User: A methionine in a proline-rich loop marks this site on a ketosteroid isomerase homolog from Bacteroidota.

The target is: MKQNKLTAIVCIILFFVYGNCQAQTTTSPGLLTIKKAIENTNALYFSLFEKKDGAIVNLYTDDACLLSPNMPPISGKKALKKDFEDTFSDGKVKGVKFQTSNIYGDGNEYVTEEGTWQVFEPSGKLLDDGKYLKLWKLTKTGWKIFRDSFNSNHKSK

The starting nanobody is: QVQLVESGGGLVQAGGSLRLSCAASGATSSIKYVTWFRQAPGKEREFVAAVRLDDDSTTYLPSVKGRFTISRDNAKNTVYLQMSSLKPEDTAVYYCGGARSYLLAALGLYDYWGQGTQVTVSS

Structure prediction before any mutation:
Amino acid sequence: MKQNKLTAIVCIILFFVYGNCQAQTTTSPGLLTIKKAIENTNALYFSLFEKKDGAIVNLYTDDACLLSPNMPPISGKKALKKDFEDTFSDGKVKGVKFQTSNIYGDGNEYVTEEGTWQVFEPSGKLLDDGKYLKLWKLTKTGWKIFRDSFNSNHKSK
Amino acid sequence: QVQLVESGGGLVQAGGSLRLSCAASGATSSIKYVTWFRQAPGKEREFVAAVRLDDDSTTYLPSVKGRFTISRDNAKNTVYLQMSSLKPEDTAVYYCGGARSYLLAALGLYDYWGQGTQVTVSS
């Protein structure tokens, strides 16, 4: 049937339009290396958070800023360190997992990471999940989180 | 143990004003964020305003910005919600929630809640 070629083209065009947004993300050798560094940092983040290790703050720039809905921004390593300490002491959240979907940018000073997050209680049960854009900045000691804008897939409660 | 108690609700005509109080007692030094929520009958709870206690920074629901002001009196361990230019759609039970960290507040994981105070705005 000749309809199959036209139908396939329409389906490919629709998929290609959505895949174009992702396929227009040029993955240079430099960006692939940066993506791997970010993924390794996300794994380290999970490990440090699970261990309640204050070294997690070193994954951020000194002037990093977190942006969430319905909250004034929080910024600076000192405020973040205290916030991690308070979060750890509370104990409701045990695990924070990030998964990189895409990265964007020229790879020279800044890259943007698009990804998903999941948070878990001590039992391992999923408490919440969502999406983020993180702006990473190249520092003398590597790529660090400079801005973190995130939201939940669920209504605030 | 920490307790939050709201007060100051009541019946007011449209265009009027009320000041709600969220008084904290107990080991209150652990509270870093105080957030006002409201819930009308048959509706989901909705964010109204928040204050970070370390530096008094604030944020507001867009529909109340300019009409409501969140503030605090550190000496009294009390956070206020000054409401002016009240409208019938502001009718709700108002709750304050206390969170121990930014991450917890951002996830909606408030450690402490008050029992709520009714605000009724008549036309």
């Amino acid at each position: 049937m000749k309809q199959n070629k036209l139908t396939a083209i329409v389906c490919i065009i629709l998929f290609f339009v959505y895949g174009n947004c992702q396929a227009q993300t040029t993955t240079s050798p430099g960006l692939l290396t940066i993506k791997k560094a970010i993924e390794n940092t996300n794994a380290l983040y999970f490990s440090l958070f699970e261990k309640k290790d204050g070294a997690i703050v070193n994954l951020y720039t000194d002037d990093a800023c977190l942006l969430s809905p319905n909250m004034p921004p929080i910024s600076g390593k000192k405020a973040l360190k205290k916030d991690f300490e308070d979060t750890f002491s509370d104990g409701k959240v045990k695990g924070v997992k990030f998964q990189t979907s895409n990265i964007y940018g020229d790879g020279n000073e800044y890259v943007t990471e698009e990804g998903t997050w999941q948070v878990f209680e001590p039992s391992g049960k999923l408490l919440d999940d969502g999406k983020y854009l993180k702006l990473w900045k190249l520092t003398k000691t590597g790529w660090k989180i400079f801005r973190d804008s995130f939201n939940s897939n669920h209504k605030s409660k | 143990q920490v307790q939050l108690v709201e007060s100051g609700g009541g019946l007011v005509q449209a265009g009027g004003s009320l000041r709600l109080s969220c008084a904290a007692s107990g080991a209150t030094s652990s509270i870093k964020y105080v957030t006002w929520f409201r819930q009308a009958p048959g509706k989901e709870r909705e964010f109204v305003a928040a204050v970070r206690l370390d530096d008094d920074s604030t944020t507001y629901l867009p529909s109340v910005k300019g009409r409501f002001t969140i503030s605090r009196d550190n000496a009294k361990n009390t956070v206020y919600l000054q409401m002016s230019s009240l409208k019938p759609e502001d009718t709700a039970v108002y709750y304050c929630g206390g969170a121990r960290s930014y991450l917890l507040a951002a996830l909606g994981l408030y450690d402490y809640w008050g029992q709520g105070t009714q605000v009724t705005v008549s036309s």

How do they meet?

Expert: All structures and outcomes here are computed predictions, not measurements. Numbering runs sequentially along each chain rather than following an antibody scheme.

That methionine, the target's Met71, lies against the binder's Tyr33 in CDR1, Thr59 in CDR2, and Tyr102 and Ala105 in CDR3. CDR3 also reaches the target's aromatic Phe49 and Trp117, and an acidic helix carrying Asp83, Asp86 and Asp90.

User: What does the replacement Arg100Lys do in CDR3?

Expert: Predicted affinity is about the same, so the starting design remains the running best. Lysine keeps the salt bridge to the target's Asp90 but loses arginine's hydrogen bond to neighbouring Ser89, which appears dispensable.

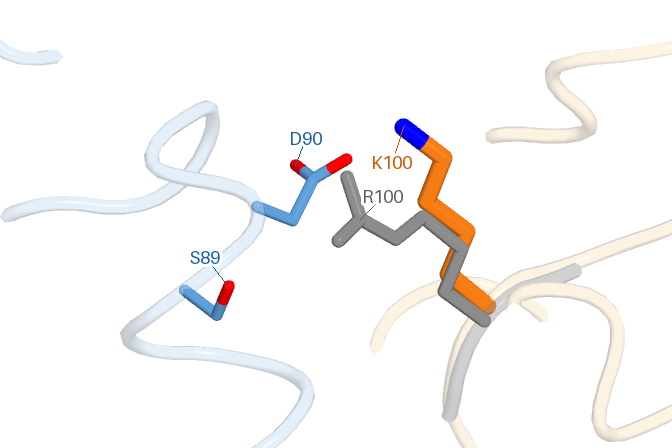
Arg100Lys is shown with the old side chain in gray, the new one in orange, and the target's Ser89 and Asp90 in blue. Throughout, dashed lines are the polar contacts of just the one model drawn; the discussion ignores those that don't recur across predictions.

User: And Ser57Ala, in CDR2?

Expert: It is predicted to improve binding and becomes the running best. Both side chains rest on the target's Pro72, whose nonpolar ring may suit a methyl group better than a hydroxyl that needs a hydrogen-bond partner. Elsewhere, the binder's Leu103 loses contact with the target's Thr87.

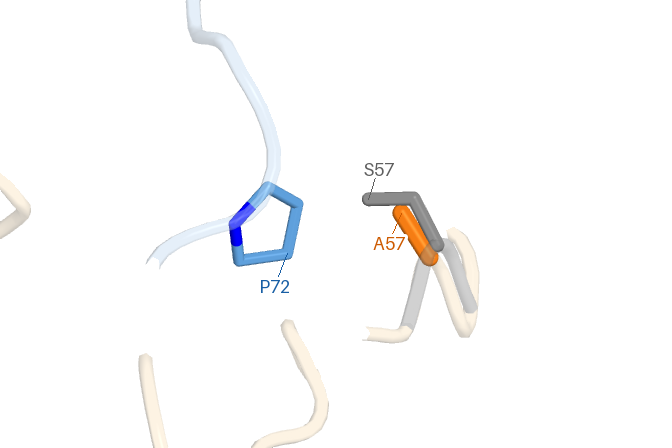
Ser57Ala is shown beside the target's Pro72.

User: What about Ala57Trp at the same position?

Expert: The modelled interaction gets much weaker, so alanine stays. Tryptophan reaches beyond the target's Pro72 to Met71 and Pro73, while the binder's Thr59 comes away from Met71. The bulky ring probably crowds the loop, spoiling the fit even as it touches more of the target.

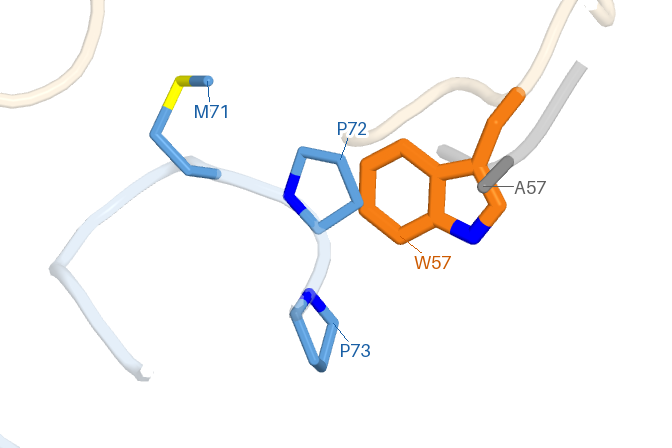
Ala57Trp appears with the target's Met71, Pro72 and Pro73.

User: How does Arg100His fare?

Expert: Predicted binding hardly moves, and arginine is kept. Histidine still lies against the target's Asp90, with a hydrogen bond in place of the salt bridge. Since histidine is mostly neutral, a full positive charge seems unnecessary here.

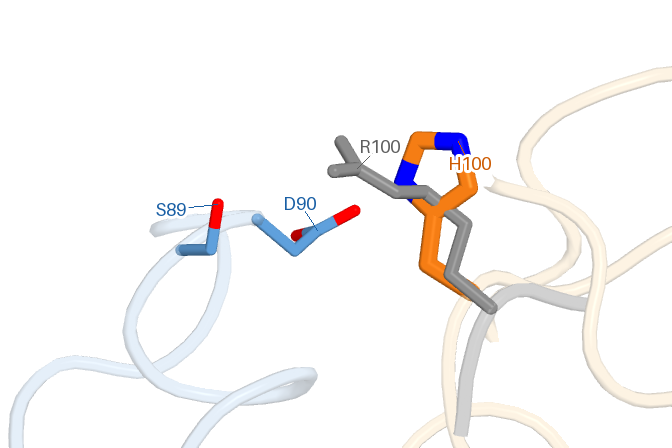
Arg100His is drawn with the target's Ser89 and Asp90.

User: What happens with Thr59Gly in CDR2?

Expert: The modelled interaction is about as strong as before, and the running best stands. Threonine lies across the target's Asn70, Met71 and Pro72, whereas glycine only grazes Asn70 and Pro72. The binder's Ala50 now meets Met71, which may compensate.

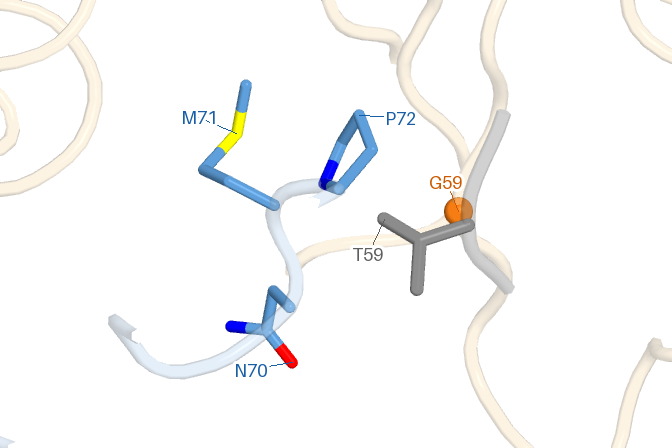
Thr59Gly is shown with the target's Asn70, Met71 and Pro72.

User: And next door, Thr58Ser?

Expert: This round leaves predicted affinity essentially level, so threonine remains. Either residue only brushes the target's Pro72, so the missing methyl group presumably contributes little.

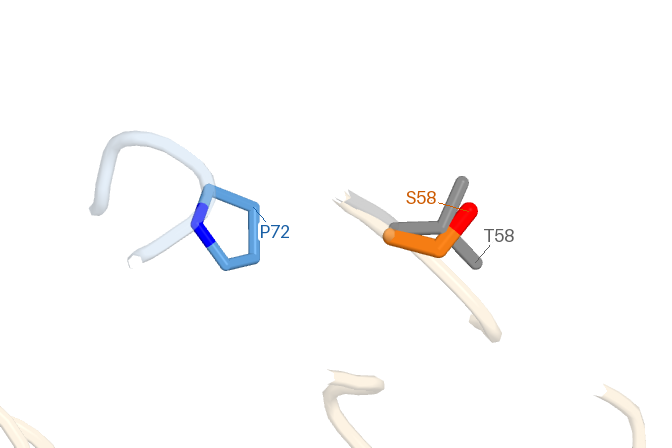
Thr58Ser appears near the target's Pro72.

User: What does Leu109Asn do in CDR3?

Expert: It makes no clear difference to predicted binding and is not carried forward. Leucine skims the target's Lys92, Val93 and Leu127, while asparagine finds no lasting partner. The binder's Ser101 and Tyr102 lose hydrogen bonds, perhaps offset by a new salt bridge from its Asp54 to the target's Lys82.

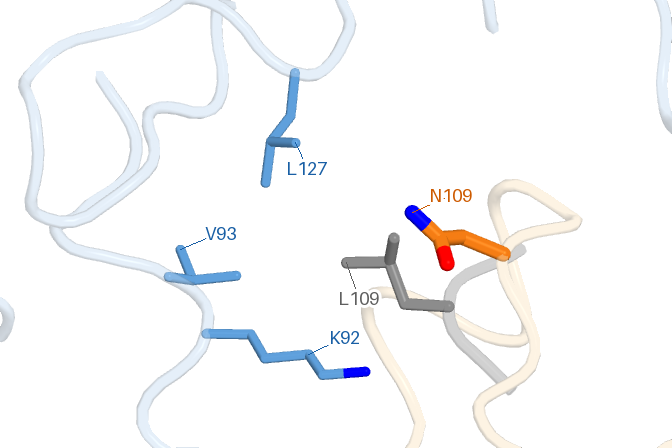
Leu109Asn is drawn with the target's Lys92, Val93 and Leu127.

User: How about Ala105Val, also in CDR3?

Expert: Predicted affinity is lower, so the running best keeps alanine. Both residues touch the target's Met71, but with valine the binder's Leu103 shifts from the target's Phe49 to Phe84. The branched side chain may need more room than is available, nudging CDR3 out of place.

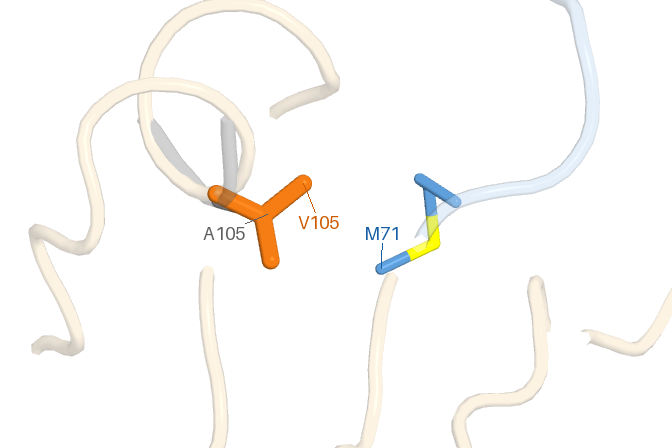
Ala105Val is shown beside the target's Met71.

User: What comes of Tyr102Asn in the same loop?

Expert: The modelled interaction gets stronger, and this replacement joins Ser57Ala in the running best. Asparagine retains the hydrogen bond to the target's Ser68, the packing against Met71 and Ile74, and the bond from its own backbone to Asp83. It gives up tyrosine's packing against the target's Leu66 and Ser68, along with hydrogen bonds to their backbones.

CDR2 gains, however: the binder's Ala50 meets the target's Met71, its Arg52 bonds to the backbone of Pro72, and its Asp54 pairs with Lys82. A smaller polar residue may let the surfaces settle together, although the Ala50 and Asp54 contacts also appear in rounds without a predicted gain.

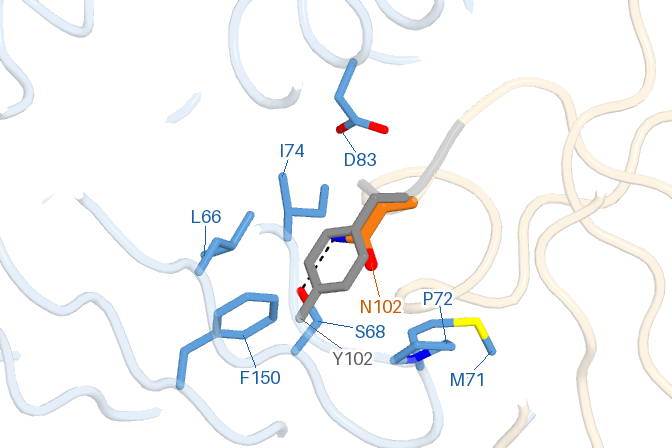
Tyr102Asn appears among the target's Leu66, Ser68, Met71, Pro72, Ile74, Asp83 and Phe150.

User: What about Thr58Ala on that design?

Expert: Binding is predicted to stay much the same, and threonine is retained. Alanine, like threonine and serine, scarcely reaches the target's Pro72, suggesting that the hydroxyl is not needed either.

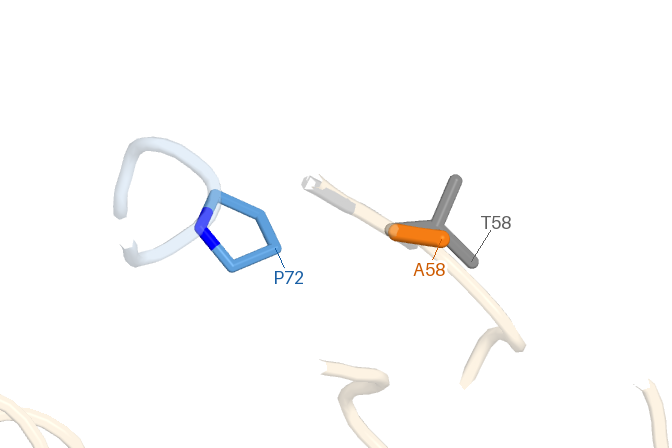
Thr58Ala is drawn near the target's Pro72.

User: And Lys32Ala in CDR1?

Expert: Predicted affinity holds steady, leaving the running best unchanged. Lysine forms a salt bridge with the target's Asp86 but also sits near its positively charged Lys82. Alanine engages neither, so the lost attraction and the relieved repulsion may cancel.

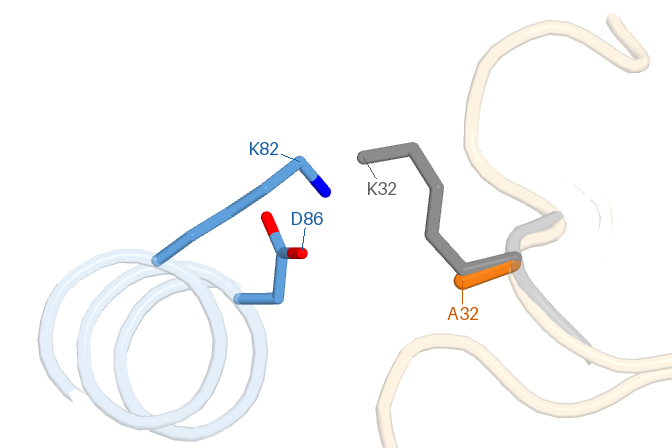
Lys32Ala is shown with the target's Lys82 and Asp86.

User: How does Arg100Lys behave with the binder's Asn102 in place?

Expert: Again the modelled interaction is little altered, and arginine stays. In this design arginine lies against the target's Asp86 and Asp90 and hydrogen-bonds to Ser89. Lysine exchanges the Asp86 and Ser89 contacts for a salt bridge with Asp90, apparently an even trade.

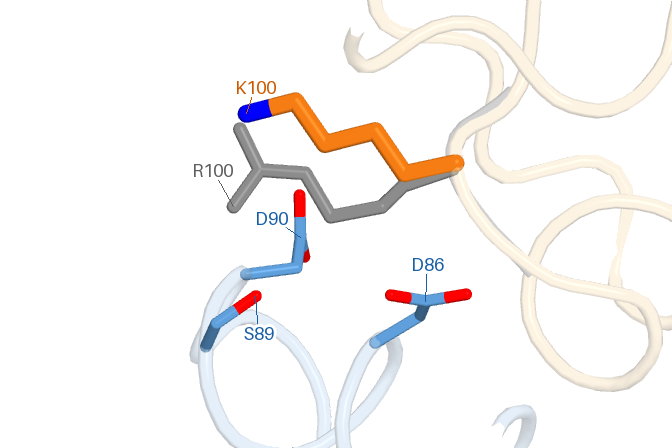
Arg100Lys appears with the target's Asp86, Ser89 and Asp90.

User: What does Asn102Pro do?

Expert: It is predicted to impair binding, so asparagine remains. Proline rests against the target's Asp83 and Asp86, abandoning Ser68, Met71 and Ile74. Having no backbone NH, it also cannot donate the hydrogen bond to Asp83. Tyrosine and asparagine both connect the target's loop to its helix, and losing that connection is a plausible cause.

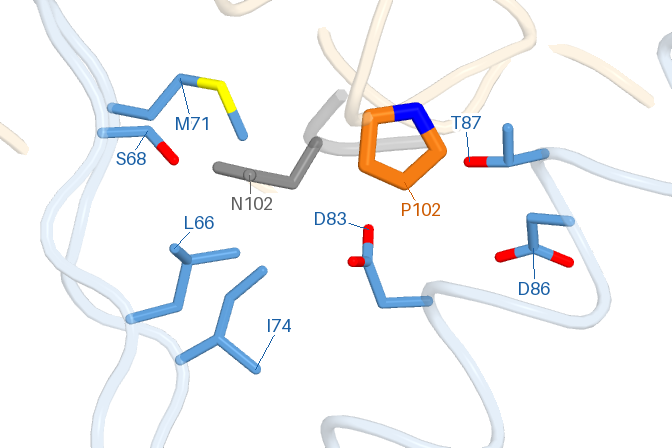
Asn102Pro is drawn among the target's Leu66, Ser68, Met71, Ile74, Asp83, Asp86 and Thr87.

User: How about Gly108Trp, further along CDR3?

Expert: There is no real shift in predicted affinity, and glycine is kept. Glycine makes only glancing contact with the target's Lys157, and tryptophan with its Asn70. The large ring seems to find room but no useful surface to cover.

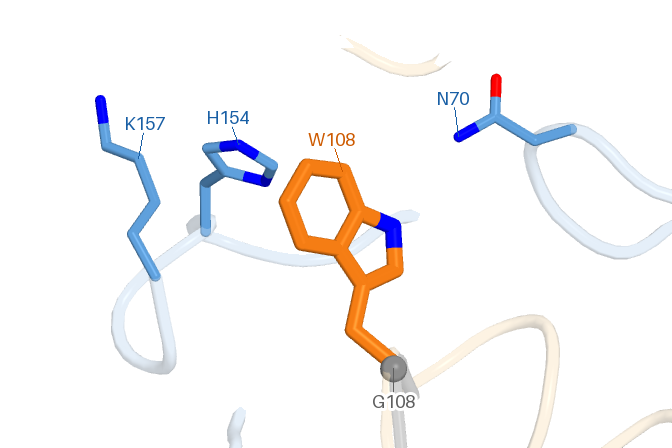
Gly108Trp is shown with the target's Asn70, His154 and Lys157.

User: What happens with Tyr33Arg in CDR1?

Expert: Predicted affinity is far lower, so tyrosine stays. Arginine still touches the target's Met71 and adds a hydrogen bond to the backbone of Asn70. However, the binder's Ala50 and Thr59 lose their packing against the target's Met71 and Pro72, respectively. Aromatic rings pair well with methionine, and burying a charge there probably costs more than the new bond repays.

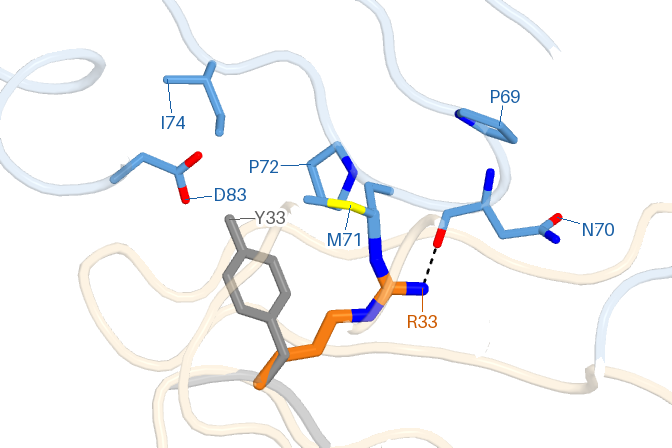
Tyr33Arg appears with the target's Pro69, Asn70, Met71, Pro72, Ile74 and Asp83.

User: And Arg52Gln in CDR2?

Expert: With glutamine the modelled interaction gets weaker, and the replacement is dropped. Arginine lies against the target's Pro72 and hydrogen-bonds to the backbones of Pro72 and Pro73. Glutamine hardly reaches Pro72, and the binder's Asp54 and Thr59 lose contacts too. Arginine's length and hydrogen-bond donors seem well suited to this loop's carbonyls.

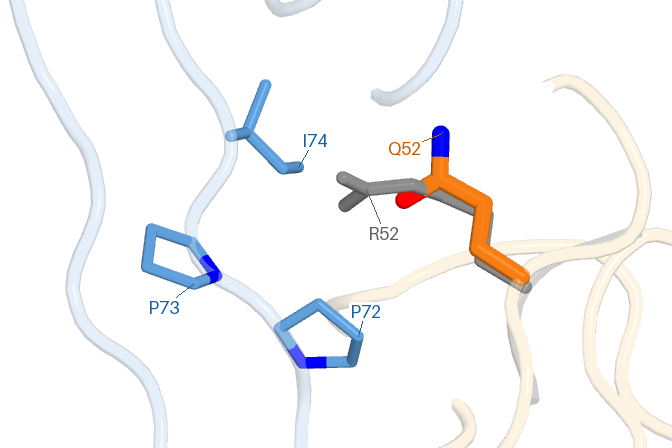
Arg52Gln is drawn with the target's Pro72, Pro73 and Ile74.

User: What does Ser30Ile do in CDR1?

Expert: Predicted binding is practically unaffected, so serine remains. Neither residue has a stable contact with the target, which presumably leaves the added hydrocarbon nothing to pack against.

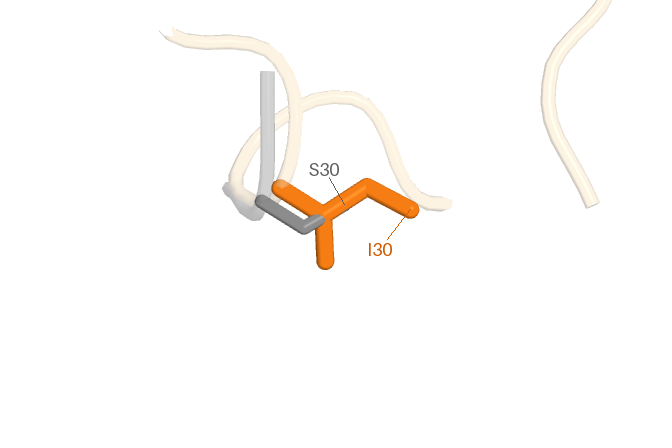
Ser30Ile is shown with no target residue close enough to draw.

User: Which design is best overall?

Expert: The one carrying Ser57Ala and Tyr102Asn. Its predicted affinity is far higher than that of the starting design, and its interface is modelled with confidence.

Its sequence is: QVQLVESGGGLVQAGGSLRLSCAASGATSSIKYVTWFRQAPGKEREFVAAVRLDDDATTYLPSVKGRFTISRDNAKNTVYLQMSSLKPEDTAVYYCGGARSNLLAALGLYDYWGQGTQVTVSS

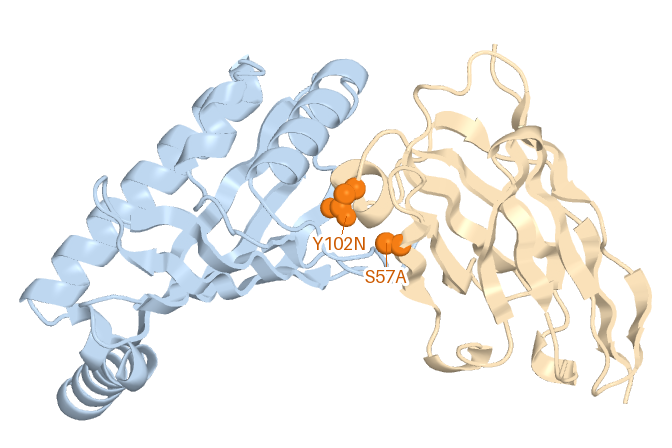
The whole final complex shows the target in pale blue and the binder in pale orange, with the Ser57Ala and Tyr102Asn side chains as orange spheres.

User: What does this target want from a binder?

Expert: The predictions favor a close, uncrowded fit around the target's loop from Ser68 to Ile74, since every replacement that clearly shifts predicted affinity is at a position touching it. On the binder, that means aromatic Tyr33 and small Ala105 against the methionine, small nonpolar Ala57 against the adjacent proline, and Arg52 reaching the backbone carbonyls. At binder position 102, they favor a compact polar residue that bonds to the target's Ser68 and keeps a backbone NH for Asp83.

Binder position 100 accepts arginine, lysine or histidine beside the acidic helix, while positions 30, 32, 58, 59, 108 and 109 tolerate the replacements tried. The binder's Leu103 and Leu107 cover the target's Phe49, Trp117 and Val119, but no round tests their importance.

The changes to avoid, according to the predictions, are extra bulk at binder positions 57 and 105, arginine in place of the ring at 33, a shorter neutral side chain at 52, and proline at 102.